The target is a bacterial protein containing a DUF2325 domain, and the sequence used here may cover only that domain. Its binding site combines a strand available for backbone pairing with hydrophobic side chains and a neighbouring helical surface rich in positive charge.

Target sequence: MCATLIGGMDRLKRDYINTARNSGVDLKVFTGKENRIADKVGNSKLVIVFTNKVSHAARREVMSYAKANDIPVQMLHSCGVSTLRQALDGFNA

Starting minibinder, 68 residues: MTYEEFKDFVYKFFDEEAKRGVNYIIRPSKKEIYSSSPGNYIVESDYKGKRKIKFFFDGILRYTMIVQ

Computed backbone of the complex, before any changes:
């Protein structure tokens, strides 16, 4: 399964990807203020947003894309690796 | 209300709830599930101790939101 993560801590980027891989998820991670995030979401089956660490512009753009493409959205208020792991495990259940 | 206006309402509702600092997921319905009640409305219920919100458009379930 492919998913896109918006926000979080840049130095945890590899850890986010690795923990998602352990849950069978290929994760695209955008922790900065990247432009055109919607073009990079691609065929993701889930969008995840760390609401405590995300730019308003990135959040708005990805939410518009998810709305237009009927992609499930998971909002998480903390950006820890274990928070992400628990959310991904819960999504497949 | 048009379906596009309905979608705007649903995603605005979701975004406002997420600002409260709790975990949320919104899921588009993958199947057309018909209610016996026509019109546009919200149904709230309990789901395993979490708040579950169903969004119906013209009697059809379109979105489900689960709130911690």
């Amino acid at each position: 399964m492919c998913a896109t993560l918006i926000g979080g801590m840049d130095r945890l980027k590899r850890d986010y990807i690795n923990t998602a891989r352990n849950s069978g998820v290929d994760l695209k991670v955008f922790t900065g203020k990247e432009n055109r995030i919607a073009d990079k979401v691609g065929n993701s089956k889930l969008v995840i947003v760390f609401t405590n660490k995300v730019s308003h512009a990135a959040r708005r753009e990805v939410m518009s894309y998810a709305k237009a493409n009927d992609i499930p959205v998971q909002m998480l208020h903390s950006c820890g690796v274990s928070t992400l792991r628990q959310a991904l495990d819960g999504f497949n259940a | 209300m048009t379906y596009e206006e309905f979608k705007d309402f649903v995603y605005k509702f979701f975004d406002e709830e997420a600002k409260r600092g709790v975990n949320y997921i919104i899921r588009p319905s993958k199947k057309e599930i018909y209610s016996s009640s026509p019109g546009n409305y919200i149904v709230e219920s309990d789901y395993k101790g979490k708040r579950k919100i169903k969004f119906f458009f013209d009697g059809i379930l379109r979105y489900t939101m689960i709130v911690q």

The binder's first strand pairs with the target's, its Tyr24 and Ile26 making backbone hydrogen bonds to target Met75 and Val73. Its first helix lies against target Met63 and Lys67 and forms salt bridges with target Arg59, Lys67 and Asp70.

Every structure and effect on binding described here comes from computation, not experiment. All edits are in the binder, and each mutant is built from and compared with the baseline, the best design so far.

## Mutant 1

The variant carrying Asp8→Trp, Asp15→Tyr and Ile25→Asp, modelled with the target, is seemingly a much weaker binder. In the baseline, the two helix aspartates pair with target Lys67 and Arg59, while strand residue Ile25 rests against target Gln74 and Phe91. The mutant has no reliable pose, but removing two salt bridges and putting a charge beside an aromatic ring could both be costly.

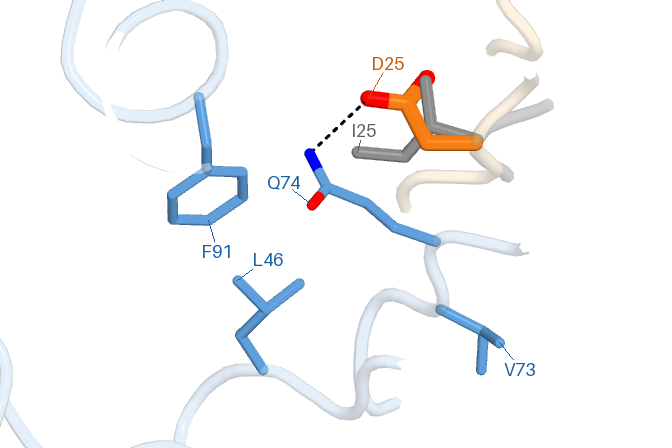
Ile25→Asp near target Leu46, Gln74 and Phe91, with the old side chain gray, the new one orange and target residues blue. Each close-up shows one of several predicted models, with close polar atoms joined by dashes; the text goes by what most predictions agree on, which may be fewer bonds.

## Mutant 2

One would expect the mutant with Ala18→Asp, Ile25→Leu and Arg27→Tyr to bind far more weakly than the baseline. Helix residue Ala18 originally grazes target Thr51, Arg59 and Met75, and both strand residues touch target Phe91. The new contacts are uncertain. A carboxylate may be unwelcome near the methionine, or leucine may suit the strand less well than β-branched isoleucine.

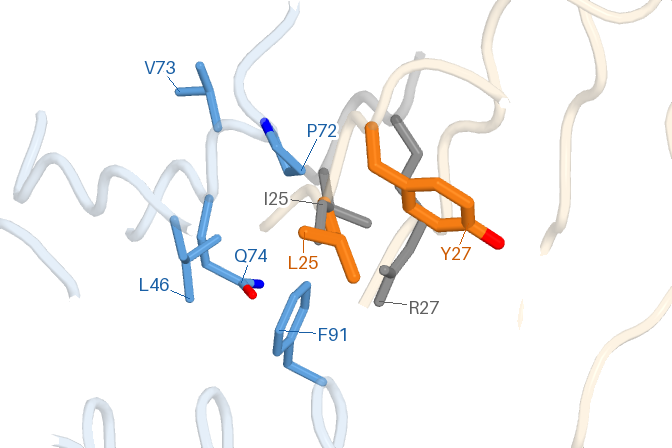
Ile25→Leu and Arg27→Tyr beside target Pro72, Gln74 and Phe91.

## Mutant 3

With Lys7→Ile, Tyr11→Phe and Tyr24→Glu, the modelled binder appears to bind much less tightly. In the baseline helix, Lys7 bonds to target Asp70 and the backbone of target Lys67, and Tyr11 covers target Met63 and Lys67. Strand residue Tyr24 lies against target Met75. No dependable complex emerges, perhaps because isoleucine cannot make lysine's polar bonds and glutamate is a poor partner for methionine.

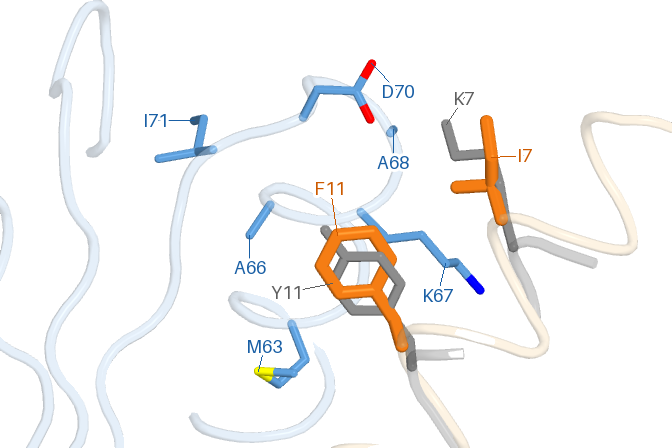
Tyr11→Phe and Lys7→Ile, overlaid on the baseline pose near target Met63, Lys67 and Asp70.

## Mutant 4

Per the model, binding after Lys7→His, Gly21→Tyr and Asn23→Phe moves sharply downward. In the baseline loop, Gly21 brushes target His77, while Asn23 hydrogen-bonds to it and touches target Leu76. The mutant cannot be placed with confidence. Phenylalanine lacks asparagine's hydrogen-bonding groups, however, and histidine is unlikely to keep the salt bridge from Lys7 to target Asp70.

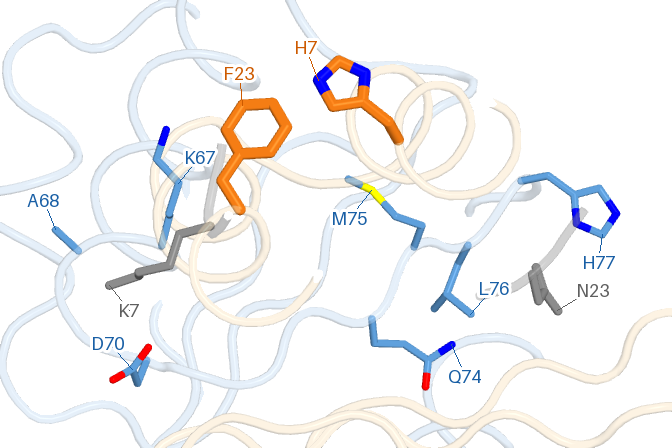
Lys7→His and Asn23→Phe, overlaid on the baseline pose near target Lys67, Asp70, Leu76 and His77.

## Mutant 5

Modelling suggests that Lys19→Asp, Gly21→Val and Tyr24→Ile together greatly loosen binding. Helix residue Lys19 has no steady contact to lose, whereas Gly21 sits by target His77 and Tyr24 covers target Met75. With the new arrangement unresolved, plausible causes include valine straining a loop that suits glycine and the loss of the aromatic ring.

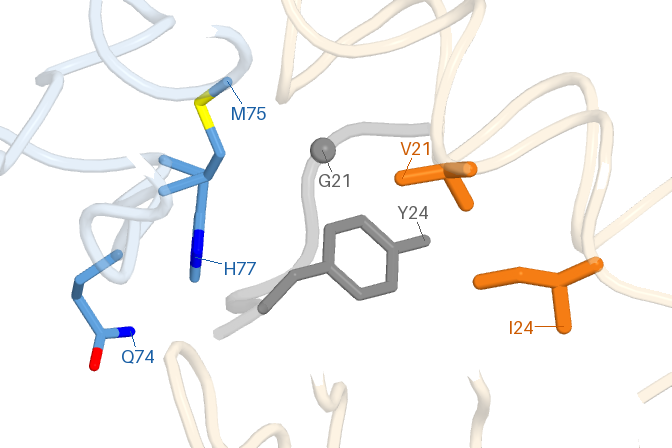
Tyr24→Ile and Gly21→Val, overlaid on the baseline pose near target Gln74, Met75 and His77.

## Mutant 6

The mutant with Tyr11→Trp, Phe14→Ile and Tyr24→Asn is predicted to be a far weaker binder than the baseline. The three original rings share a largely hydrophobic surface, with helix residue Phe14 touching target Met63, Val73 and Met75. Reshaping all three may spoil that fit, although there is no trustworthy pose to show how.

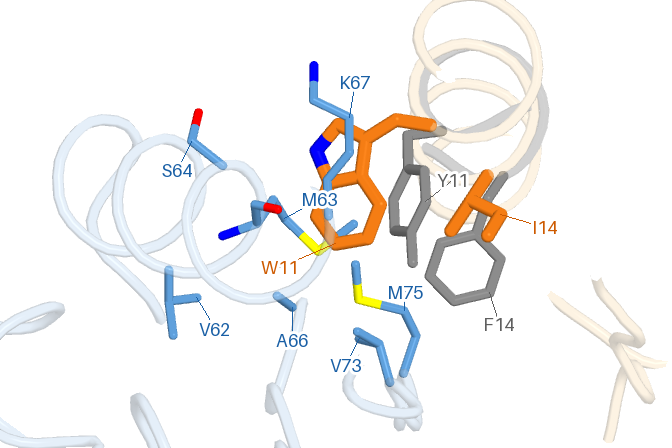
Tyr11→Trp and Phe14→Ile, overlaid on the baseline pose near target Met63, Lys67, Val73 and Met75.

## Mutant 7

Modelled with the target, the Asp8→Ile, Lys19→Arg and Pro28→Thr variant seems a much weaker binder. In the baseline, Asp8 pairs with target Lys67, and strand residue Pro28 nestles against the target's Asp70, Ile71 and Pro72 loop. The mutant's placement is uncertain. Losing the acid or the rigid proline seems a likelier cause than the conservative edit at Lys19, which has no steady partner.

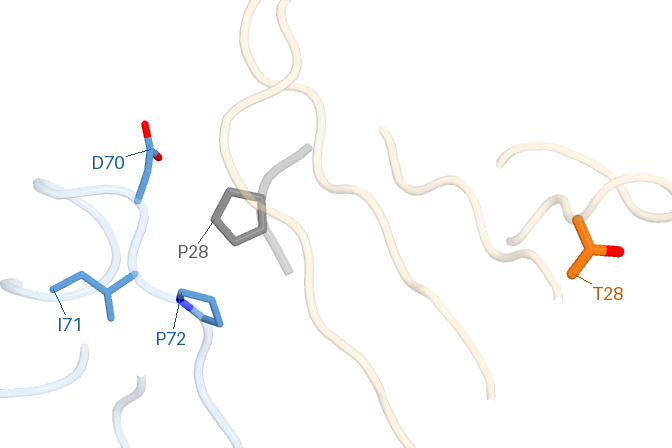
Pro28→Thr, overlaid on the baseline pose near target Asp70, Ile71 and Pro72.

## Mutant 8

One would expect Tyr11→Ala, Phe14→Tyr and Tyr24→Val to weaken binding greatly. The original side chains cover target Met63, Lys67, Val73 and Met75, and their replacements cannot be located reliably. Two edits remove much of the packing surface, and the hydroxyl added at position 14 may sit badly among hydrophobic neighbours.

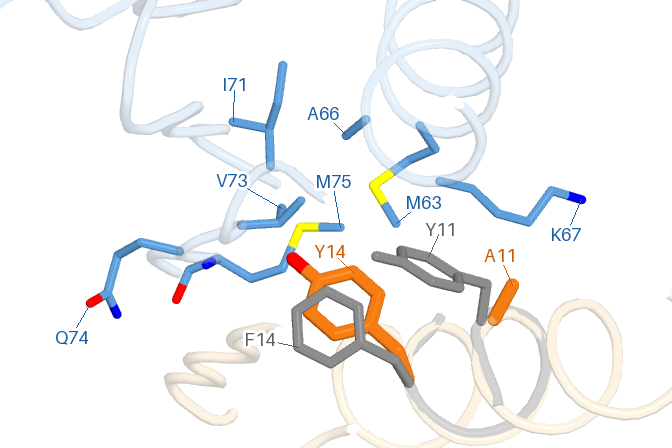
Phe14→Tyr and Tyr11→Ala, overlaid on the baseline pose near target Met63, Lys67, Val73 and Met75.

## Mutant 9

With Tyr11→Trp, Asn23→Tyr and Tyr63→Asp, the binder appears in the model to bind far less tightly. Binder Tyr63, in the fourth strand, originally hydrogen-bonds to target Asp70, which an aspartate could repel. The larger rings at positions 11 and 23 might also crowd target Met63 and His77, but no settled pose distinguishes these explanations.

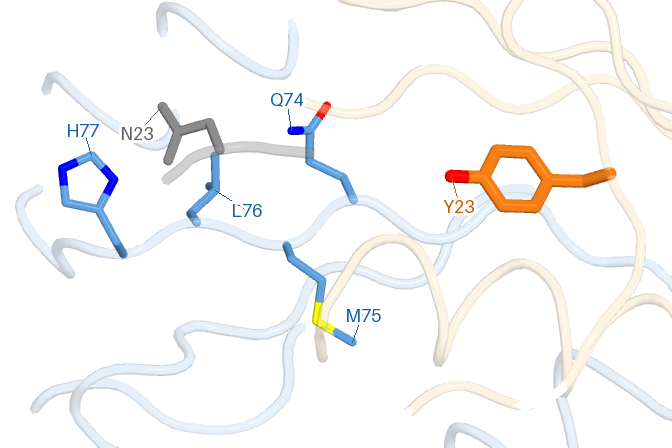
Asn23→Tyr, overlaid on the baseline pose near target Leu76 and His77.

## Mutant 10

Per the model, binding after Ile26→Val, Arg27→Tyr and Ser29→Ile moves sharply upward. In the strand, Arg27 touches only target Phe91, whereas Tyr27 also reaches target Pro72. Aromatic rings pack well against both proline and phenylalanine, so this may explain the gain, though the edit is not isolated. Val26 keeps the backbone bond to target Val73 but loses its packing there, and loop position 29 makes no steady contact before or after. Binder Phe14 also loses its contacts with the target. All three edits enter the baseline.

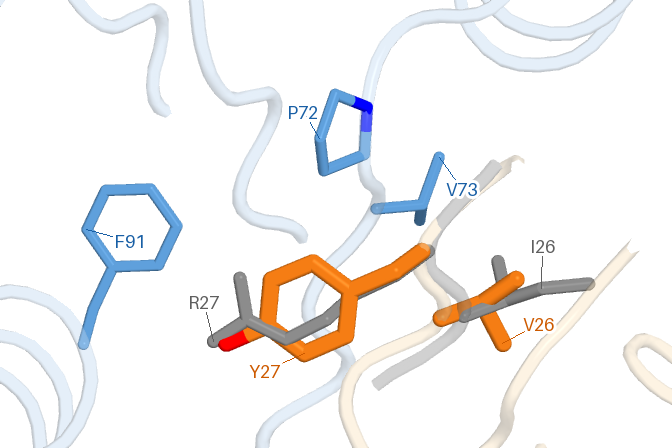
Arg27→Tyr and Ile26→Val beside target Pro72, Val73 and Phe91.

## Mutant 11

The modelled complex suggests that Asp8→Glu, Asp15→Tyr and Ala18→Thr greatly loosen binding. All three helix positions change target partners: position 8 trades Lys67 for Arg60, position 15 trades its Arg59 salt bridge for packing against His56, and position 18 leaves Met75 for Thr51 and Arg59. The binder shifts, and its Lys7 and Tyr11 lose hold of target Lys67. New contacts along the binder's strand apparently do not compensate.

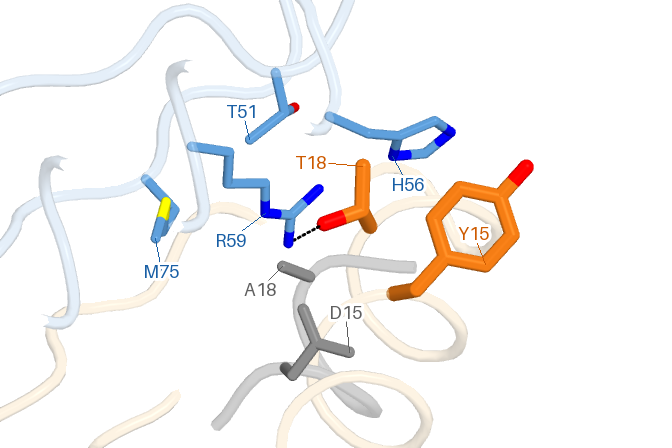
Ala18→Thr and Asp15→Tyr beside target Thr51, His56, Arg59 and Met75.

## Mutant 12

The Tyr11→Leu, Tyr24→Asn and Val26→Phe mutant is computed to be a far weaker binder than the baseline. It gives up the rings that cover target Met63, Lys67 and Met75, and adds bulk where the binder's backbone pairs with target Val73. The new contacts are unresolved, but lost packing and a crowded strand are both plausible.

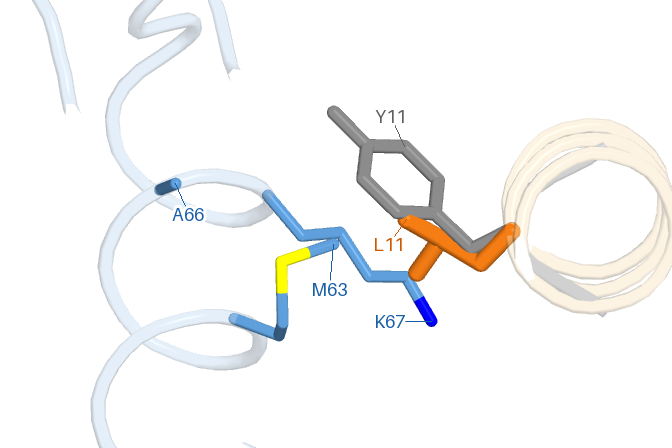
Tyr11→Leu, overlaid on the baseline pose near target Met63, Ala66 and Lys67.

## Mutant 13

The variant with Lys19→Glu, Tyr24→Phe and Val67→Ile, modelled in complex, is seemingly a stronger binder. Where Lys19 has no steady partner, Glu19 lies against target Arg59 and forms a salt bridge, making this charge reversal in the helix the likeliest contributor. Phe24 keeps tyrosine's backbone bond and packing with target Met75. Binder position 67, in the fourth strand, still makes no steady contact. All three edits are carried forward.

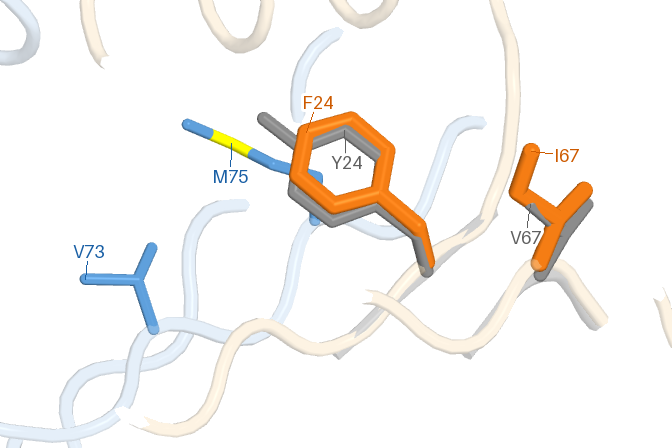
Tyr24→Phe and Val67→Ile, shown with target Val73 and Met75.

## Mutant 14

One would expect the mutant with Glu19→Lys, Phe24→Tyr and Tyr27→Arg to bind much more weakly than the baseline. Restoring these starting residues removes position 19's salt bridge to target Arg59 and position 27's contact with target Pro72, and binder Ala18 leaves target Met75. Hydrogen bonds to target Gln74 and Phe91 appear, as does a salt bridge from binder Lys7 to target Asp70, but these seem insufficient to offset the losses.

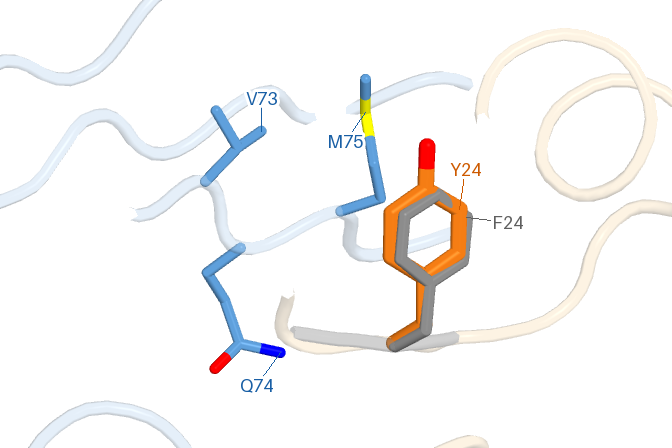
Phe24→Tyr beside target Val73, Gln74 and Met75.

## Mutant 15

With Asp15→Glu, Ala18→Gly and Val26→Ala, the modelled binder appears to bind less tightly. Asp15 only grazes target Arg59 in this baseline, whereas the longer Glu15 forms a salt bridge with it and touches target Met63. However, Gly18 loses most of its contact with target Met75. Ala26 keeps its backbone bond, but packing against target Arg59, Ile71 and Phe91 thins elsewhere. The two smaller side chains may support the interface less well.

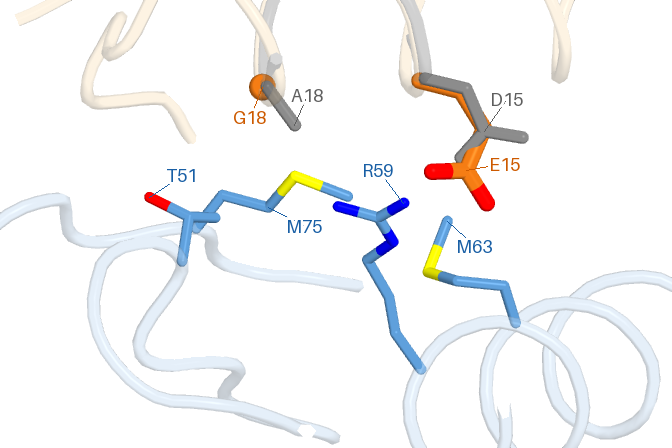
Asp15→Glu and Ala18→Gly beside target Thr51, Arg59, Met63 and Met75.

## Mutant 16

Predicted binding after Asp8→Ala, Phe24→Lys and Val26→Asp moves steeply downward. Alanine cannot keep the salt bridge to target Lys67, and the strand edits put charges where the baseline meets target Met75 and Val73. No reliable pose is found, but burying charges against these hydrophobic residues would probably be unfavourable.

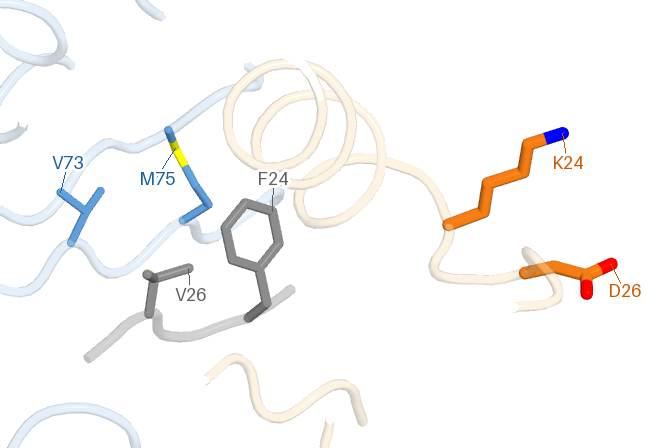
Phe24→Lys and Val26→Asp, overlaid on the baseline pose near target Val73 and Met75.

## Mutant 17

Modelling suggests that Lys7→Arg, Ala18→Arg and Ile25→Val loosen binding severely. In the baseline, Lys7 holds target Lys67, Ala18 fits against target Met75, and Ile25 spans target Gln74 and Phe91. The mutant's position is uncertain. Arginine may be too large for alanine's space, and valine may offer too little reach.

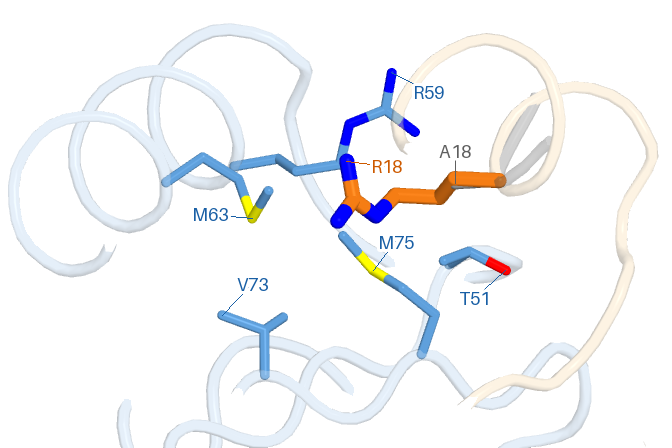
Ala18→Arg, overlaid on the baseline pose near target Thr51, Arg59 and Met75.

## Mutant 18

The Phe24→Tyr, Tyr34→Pro and Ser35→Pro mutant is essentially no different from the baseline in predicted binding. Either ring at position 24 lies against target Met75 with the backbone bond intact, and loop positions 34 and 35 make no steady contact in either design. Unless the edits offset one another, the hydroxyl at position 24 matters little. The baseline is retained.

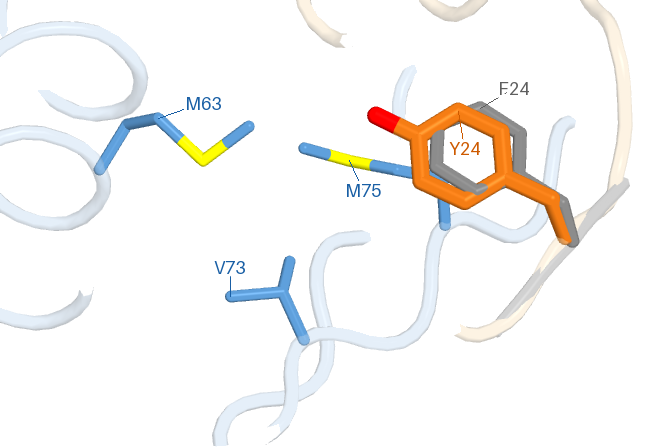
Phe24→Tyr beside target Met63, Val73 and Met75.

## What the target wants

The best design is mutant 13, which carries Lys19→Glu, Tyr24→Phe, Ile26→Val, Arg27→Tyr, Ser29→Ile and Val67→Ile. Its interface is modelled with confidence, and it is predicted to bind far better than the starting design.

Final sequence: MTYEEFKDFVYKFFDEEAERGVNFIVYPIKKEIYSSSPGNYIVESDYKGKRKIKFFFDGILRYTMIIQ

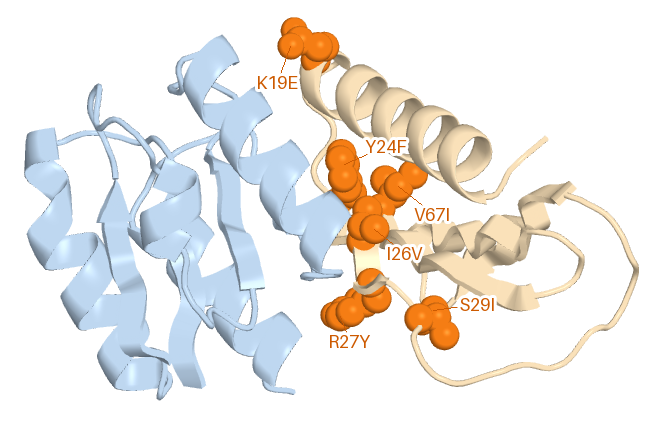
The final complex, with the target pale blue, the binder pale orange and side chains that differ from the start as orange spheres.

The predictions favour a hydrophobic binder strand whose backbone pairs with target Val73 and Met75. Its preferred side chains are phenylalanine or tyrosine at 24, isoleucine at 25, valine at 26, tyrosine at 27 against target Pro72 and Phe91, and proline at 28. Just before the strand, binder Asn23 supplies a hydrogen bond to target His77.

On the binder's helix, they favour Lys7 against target Lys67, Tyr11 over target Met63, a small alanine at 18, and acids at 8 and 19 facing target Lys67 and Arg59. They disfavour designs with charges at binder positions 24 to 26, no ring at 11 or 24, or added bulk at 18, 21 or 23. Because the edits come in groups, each single-position preference remains an inference.